The surface this nanobody covers on HypA, a hydrogenase maturation factor from Bacteroidota, centres on a strand near the C-terminus and the neighbouring face of the N-terminal helix. The binder is a 124-residue VHH, and numbering runs sequentially along each chain rather than following an antibody scheme. Every structure here is computed, and the effect of each swap is judged from the modelled interface, with nothing measured.

Target sequence: MHELSIVMSIIQIAEQQAATANAAIIEEIELDIGTLSGIEMNAFEFAWQQAVKYTQLQYAVKNINRITGKAMCLDCDTEFAIERYDDACPFCGAHLLNIIQGKELRVKSLLVS

Starting nanobody: ELQLVESGGGLVQAGGSLTVSCAASGRTFSIESMGWSRQAPGKERELVAGISRGGSTNYADSVKGRFTISRDNAKNTLYLQMNSLKPEDTAMYYCAAEAWVPIPAGRLGLYDYWGQGTQVTVSG

Predicted structure:
């Protein structure tokens, strides 16, 4: 499962940092997950619940920042919200877009103890 | 505070080679990943190469096979070996790093840091 691999990578990053800080428990984890990241959120949540068992994240509060997709049209220089990569510019119809945000998939912060 | 200082840029003939390096220094932090980006005059900054703490690498298609990224985790130093240089490689080359830093309320934040850049000019 694509989402399971992503969840396991997140756990590895978080536990490595907890080890560096000599912490036994991760109390909170803050994630940036963009709407254009390719993550199906129901699958992600299911994978998370299973994968954190018996890890330092087992009881962590998970805070997810959903970052809405934003693009700039390279033909008319207009910024607009975007839900999919293949959406056209709503002002001129061009498909040559620069994605400004919404691709995020990262650990933003941790609270450890 | 984490500081990144690039060095090794200069003028080189087409087909030549050059190594740029980046020294990371600062108080207390953990560097998760490092990489090189470049910006040619009038162009957007583009990713050239990245390397994780574990050594996994990635490259832009335009440099694959010609450039090699490496890091010395003990010294927090990043290198980019550039071979078979072309005039199109002329750009300001920037070192970047993702690093964990303490933030208020007992948290650790993962932040992006950038160096000032080193100029690489390929003539001929």
């Amino acid at each position: 499962m694509h989402e399971l691999s992503i969840v396991m990578s997140i756990i590895q990053i978080a536990e490595q940092q907890a080890a560096t800080a000599n912490a036994a428990i991760i109390e909170e984890i803050e994630l940036d997950i963009g709407t254009l990241s390719g993550i199906e959120m129901n699958a992600f949540e299911f994978a998370w619940q299973q994968a954190v068992k018996y890890t330092q994240l087992q009881y962590a509060v998970k805070n997810i920042n959903r970052i809405t997709g934003k693009a700039m049209c390279l033909d008319c220089d207009t910024e607009f919200a975007i839900e999919r990569y293949d959406d056209a510019c709503p002002f001129c119809g061009a498909h040559l877009l620069n994605i400004i945000q919404g691709k995020e998939l990262r650990v933003k912060s941790l609270l450890v103890s | 505070e984490l500081q990144l200082v690039e060095s090794g840029g200069g003028l080189v003939q087409a087909g030549g080679s050059l190594t740029v390096s980046c020294a990371a220094s600062g108080r207390t932090f953990s560097i998760e990943s490092m990489g090189w980006s470049r910006q040619a005059p009038g162009k957007e900054r583009e990713l050239v190469a990245g390397i994780s703490r574990g050594g996994s690498t990635n490259y832009a298609d335009s440099v694959k096979g010609r450039f090699t990224i490496s890091r010395d985790n003990a010294k927090n130093t990043l290198y980019l070996q550039m071979n078979s240089l072309k005039p199109e490689d002329t750009a300001m080359y920037y070192c970047a790093a993702e690093a964990w830093v303490p933030i208020p309320a007992g948290r650790l934040g993962l932040y992006d840091y950038w160096g000032q850049g080193t100029q690489v000019t390929v003539s001929g």

In the starting model, CDR3 lies along the target strand. Binder L108 and L110 make backbone hydrogen bonds with target L110 and K108, respectively. Binder W100 rests against target Q17, V107, S109 and L110, while binder R107 reaches target E28. Each step is made on the current lead, meaning the best design so far, and compared with it.

Step 1 is R107E, and my guess from the modelling is that it weakens binding. This CDR3 arginine forms a salt bridge with target E28 and leans on target L111. Glutamate would put a negative charge beside E28, so repulsion is a plausible cause. The variant has no reliable pose to confirm that, and the starting design stays.

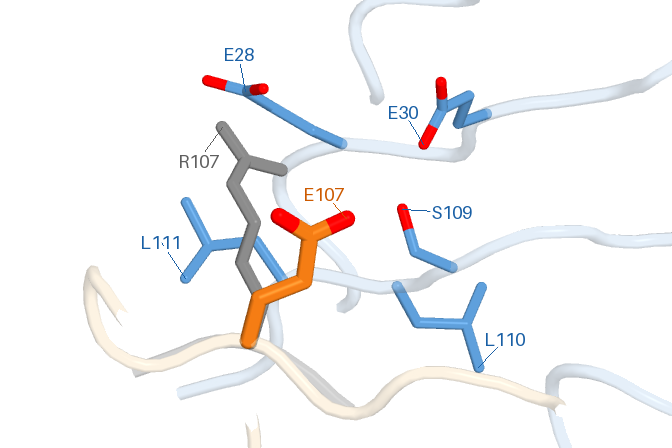
R107E laid onto the earlier pose, with the old side chain gray, the new one orange, and target E28, E30, S109, L110 and L111 blue. These views use one predicted model apiece and draw its polar contacts as dashes; the discussion ignores those that don't recur across predictions.

Once E32L is made in step 2, the binder is expected to grip more loosely than the current lead. E32, in CDR1, only grazes I13 and Q16 on the target helix. Leucine might seem a natural neighbour for an isoleucine, but the variant cannot be placed with confidence, and such faint original contacts don't explain the loss.

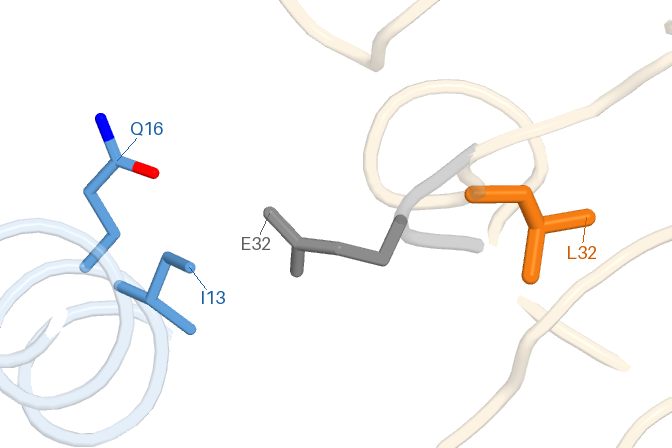
E32L laid onto the earlier pose, beside target I13 and Q16.

Step 3, G106L, goes down as a binder predicted to be looser. This CDR3 glycine sits at the edge of contact with target L111. Where the leucine ends up is uncertain, but a bulky side chain could crowd the strand or disfavour a backbone shape that glycine adopts easily.

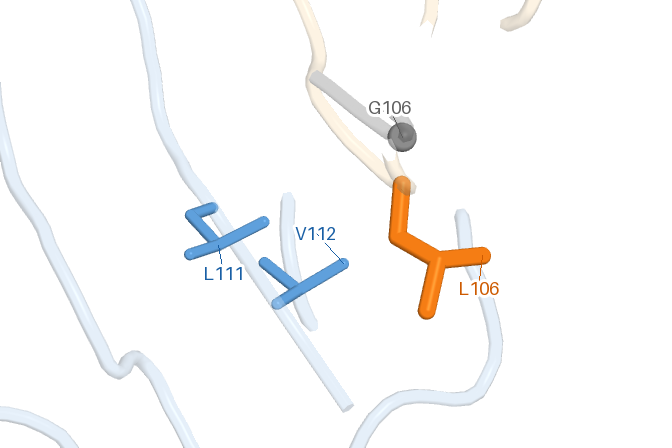
G106L with target L111 and V112.

For S30T/R107F/L110I in step 4, predicted affinity is lower. S30 in CDR1 only brushes target Q17. Phenylalanine at 107 cannot keep the salt bridge to target E28, and isoleucine at binder 110 adds branching beside the backbone that pairs with target K108. With no dependable pose and three swaps together, the blame can't be assigned.

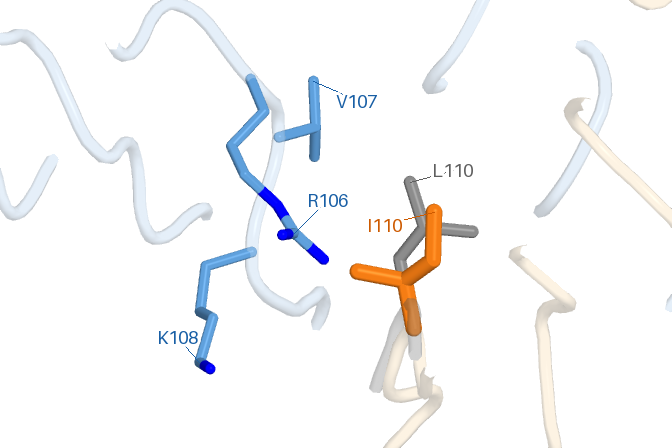
L110I with target R106, V107 and K108.

The S30T variant in step 5 shows essentially unchanged binding in the prediction. Threonine keeps the hydroxyl and adds a methyl group at a position that hardly reaches target Q17, though its own contacts are unresolved. This suggests that the CDR3 swaps caused the previous loss. S30T is not kept.

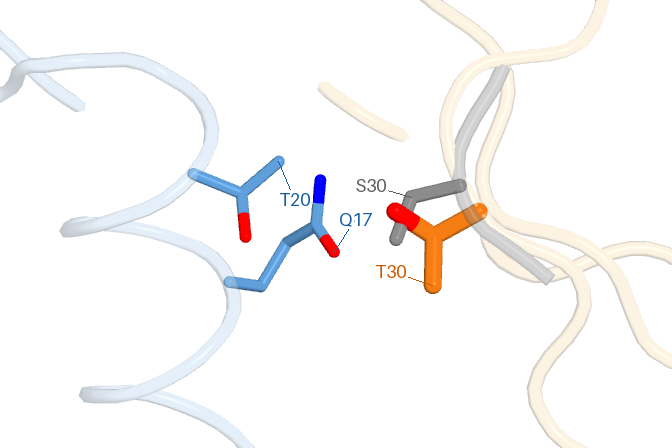
S30T with target Q17 and T20.

Step 6 is S30T/R107Y/D112M, which I expect to weaken binding. Tyrosine removes the positive charge facing target E28, and methionine removes a CDR3 negative charge lying loosely near target R106. Since S30T alone is neutral, those two are the likelier causes, but the pose is too uncertain to separate them.

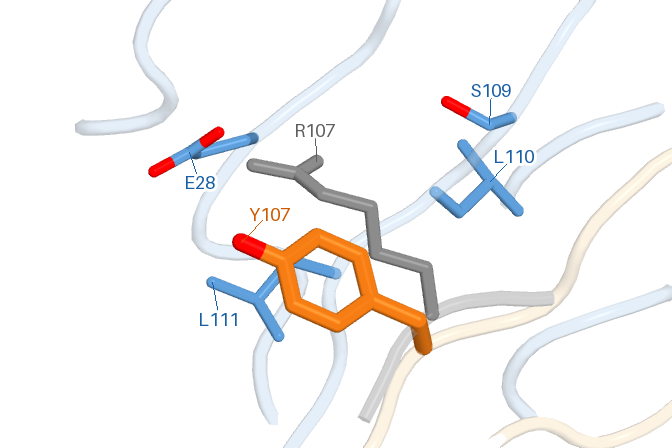
R107Y with target E28, S109, L110 and L111.

With P102R made in step 7, the binder is predicted to hold the target more tightly. The CDR3 proline has no consistent target contact, whereas arginine just reaches A21 on the target helix. That is a small contact, so freeing the loop from proline's backbone restriction may also contribute. P102R is carried forward as the current lead.

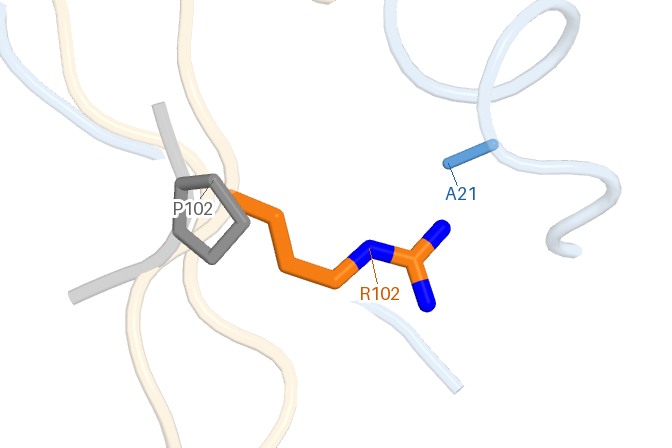
P102R with target A21.

Step 8 repeats E32L on this background, and the computed verdict is a looser binder. Here E32 skims target Q17, and the leucine variant again lacks a trustworthy placement. Losses on two backgrounds suggest that the glutamate is useful, although its contacts don't show why.

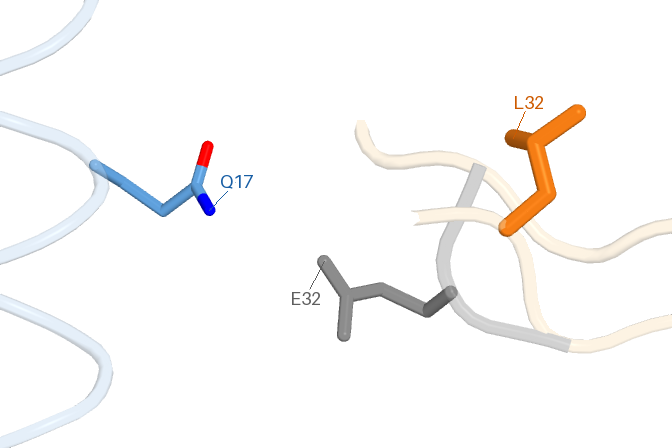
E32L laid onto the earlier pose, beside target Q17.

For G106V in step 9, modelled affinity is far lower. In the current lead, G106 makes a backbone hydrogen bond with target V112, extending the pairing along the strand. Valine branches right beside the backbone and may obstruct that close approach. The variant's pose is unresolved, but this reading also fits G106L.

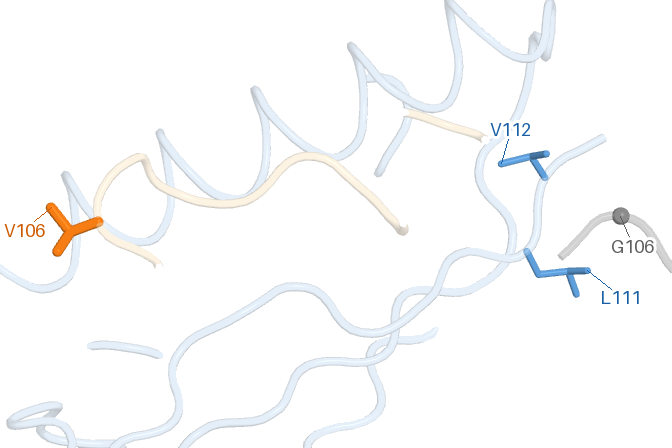
G106V laid onto the earlier pose, beside target L111 and V112.

The W100Y/R107A/L108S variant in step 10 shows greatly reduced binding in the prediction. In the current lead, W100 lies against target Q17, V107 and K108, and R107 meets target E28 and L111. Binder L108 nestles among target Q17, L110 and V112 while also pairing with the strand. All three swaps shrink side chains, probably stripping out much of the buried surface. No reliable pose emerges, and no single swap is isolated.

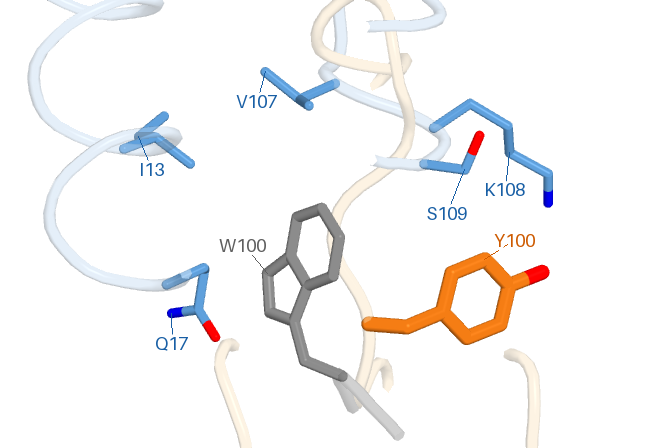
W100Y laid onto the earlier pose, with target I13, Q17, V107, K108 and S109.

Step 11 is F29D, and my reading of the prediction is that it strengthens binding. The CDR1 phenylalanine only brushes target Q17 and T20, and the aspartate makes no lasting contact at all. Elsewhere, binder R102 gains a hydrogen bond to the backbone of target T20. Removing the ring may let CDR3 settle closer to the helix. F29D joins P102R in the current lead.

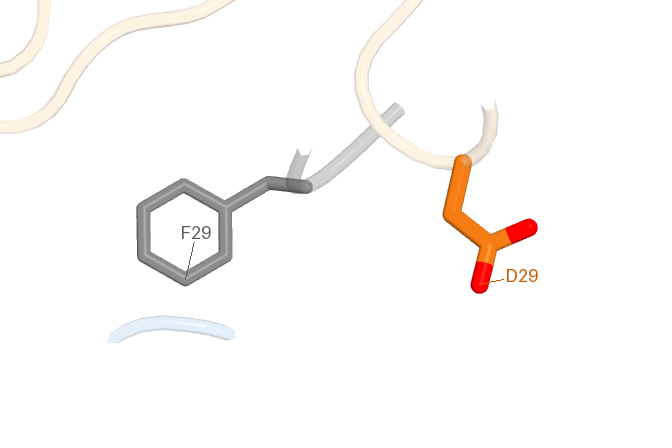
F29D, with the old binder laid onto the new pose and no target residue near enough to draw.

Once G109R is made in step 12, the binder is expected to grip more tightly. This CDR3 glycine has only glancing contact with target K108 and S109. Arginine lies across target S109 and forms a salt bridge with target E30. Its length and charge appear to suit a position with an acidic residue within reach, and the swap is kept.

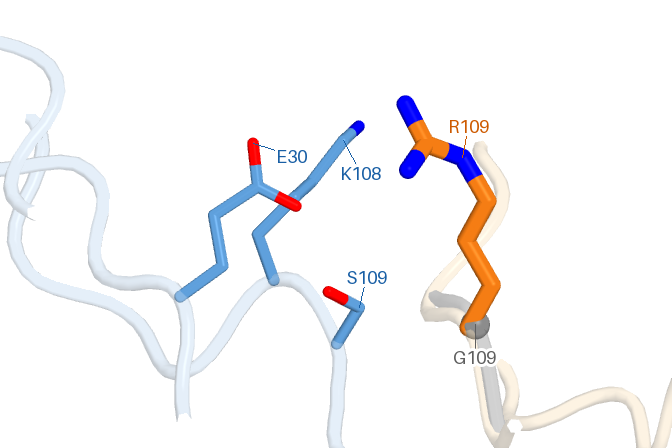
G109R with target E30, K108 and S109.

Step 13, N58D/A105G/Y111L, comes out as a binder predicted to be tighter. Neither position 58 in CDR2 nor 111 in CDR3 holds a steady target contact before or after, and CDR3 position 105 merely grazes target L111 as either alanine or glycine. The contacts don't explain the gain, and no one swap can claim it. All three go into the current lead.

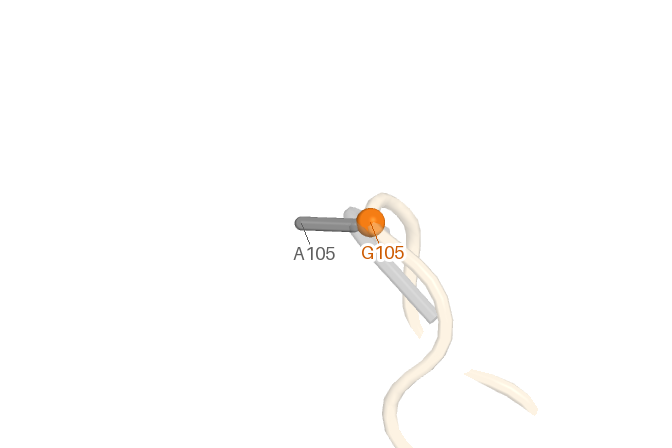
A105G, with no target residue near enough to draw.

For G106T in step 14, computed affinity is lower. Threonine preserves the backbone pairing with target V112, adds a hydrogen bond to that residue's backbone and presses against it. Extra contacts are therefore no guarantee of a better design. Since leucine and valine also lose here, I infer that these side chains cost the loop more in strain or crowding than they return.

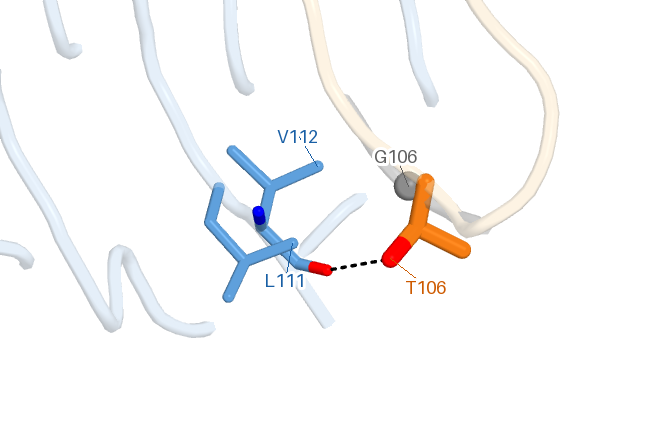
G106T with target L111 and V112.

The I103S variant in step 15 shows about the same predicted binding. Neither residue at this CDR3 position engages the target consistently, which may be why a hydrophobic side chain can give way to a small polar one. A salt bridge appears between binder D58 and target K103 without any net benefit. The current lead keeps I103.

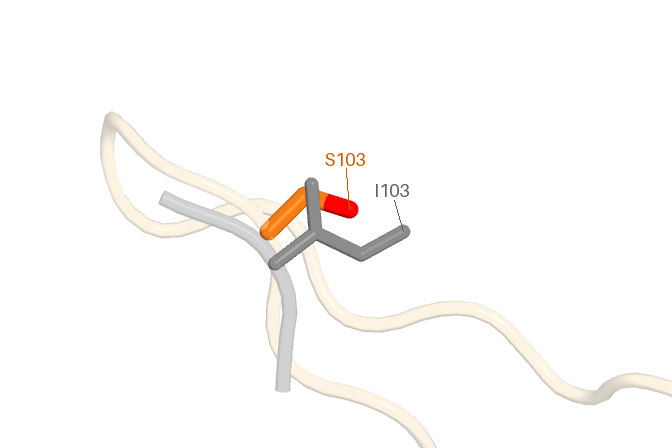
I103S, with no target residue close enough to show.

Step 16 is R107Y alone, and going by the model I expect it to weaken binding sharply. By now, R107 rests on target L111 and no longer has a steady salt bridge to target E28. The tyrosine variant has no convincing pose. A rigid aromatic ring may fit poorly where a flexible arginine can bend aside, which would be consistent with steps 4 and 6.

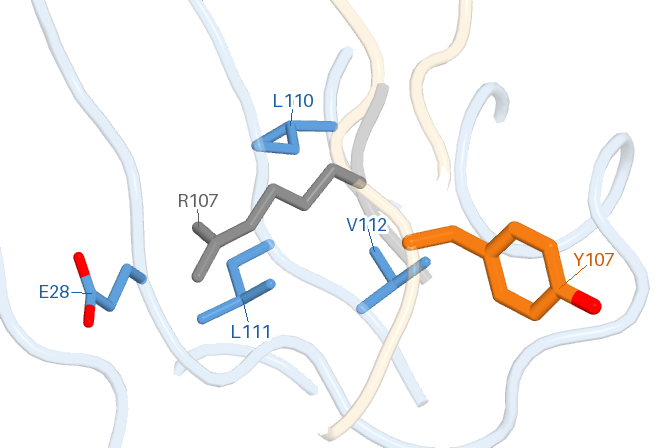
R107Y with target E28, L110, L111 and V112.

With R107G made in step 17, the binder is predicted to grip about as tightly as the current lead. Glycine keeps only light contact with target L110 and L111, and the salt bridge from binder D58 to target K103 appears again, perhaps compensating. Arginine thus seems dispensable on this background, and the losses with glutamate and tyrosine probably owe more to what was introduced than to what was removed. The swap is not carried forward.

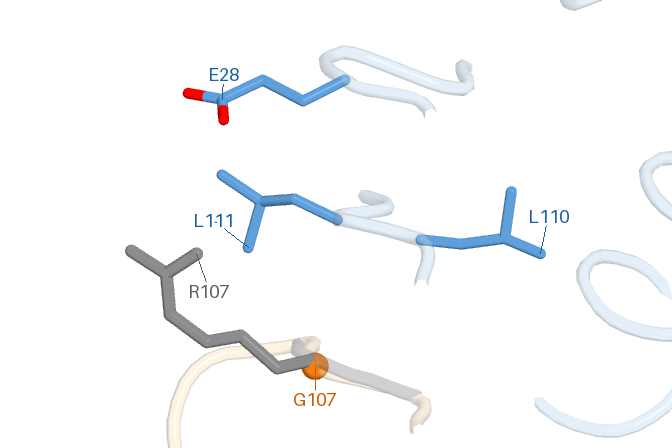
R107G with target E28, L110 and L111.

Step 18, L108T, registers as a far looser binder in the prediction. This CDR3 leucine fits against target Q17 and L110, spanning helix and strand, while its backbone bonds to target L110. Threonine could make the same backbone bond in principle, but it is shorter and more polar. Lost hydrophobic packing is the likely cause, though the variant can't be placed reliably.

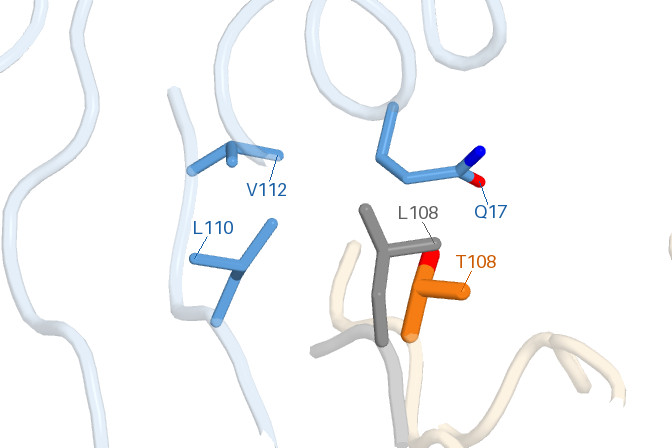
L108T laid onto the earlier pose, with target Q17, L110 and V112.

The best design overall is the one from step 13, carrying F29D/N58D/P102R/A105G/G109R/Y111L. Its predicted binding is far better than that of the start, with moderate confidence in the modelled interface.

Final nanobody: ELQLVESGGGLVQAGGSLTVSCAASGRTDSIESMGWSRQAPGKERELVAGISRGGSTDYADSVKGRFTISRDNAKNTLYLQMNSLKPEDTAMYYCAAEAWVRIPGGRLRLLDYWGQGTQVTVSG

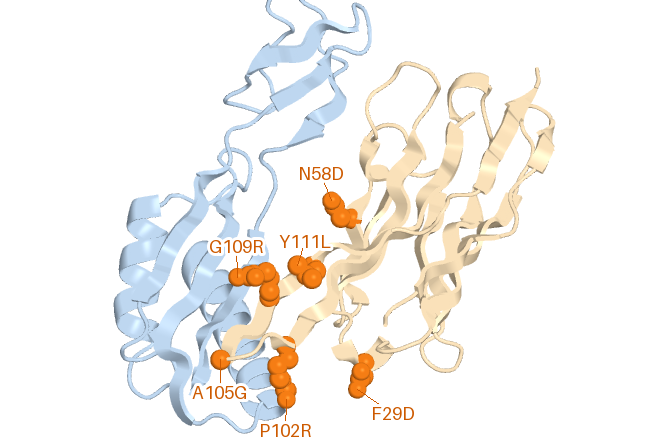
The whole final complex, with the target pale blue, the binder pale orange and side chains that differ from the start as orange spheres.

What the predictions favour on this target is a CDR3 that pairs with the C-terminal strand, joining the backbones of binder G106, L108 and L110 to target V112, L110 and K108, respectively. They prefer glycine at 106 and a hydrophobic leucine at 108. The large aromatic W100 also spans helix and strand, though it is never changed alone. Arginine is favoured at 102, where it reaches target T20 and A21, and at 109, although that residue's salt bridge to target E30 is not among the final model's steady contacts.

Around that core, the predictions favour aspartate over phenylalanine at binder 29 and keeping glutamate at 32, which ends up against target I13. Binder E98 pairs with target R106. In the framework, K43 pairs with target D77, E46 meets target N98, and E44 rests on target M72 while sitting near the like charge of target E79. The contributions of E98 and these framework residues are untested.

The swaps the predictions argue against are leucine, valine or threonine at binder 106, an acidic or aromatic residue at 107, a small polar residue at 108, and leucine at 32.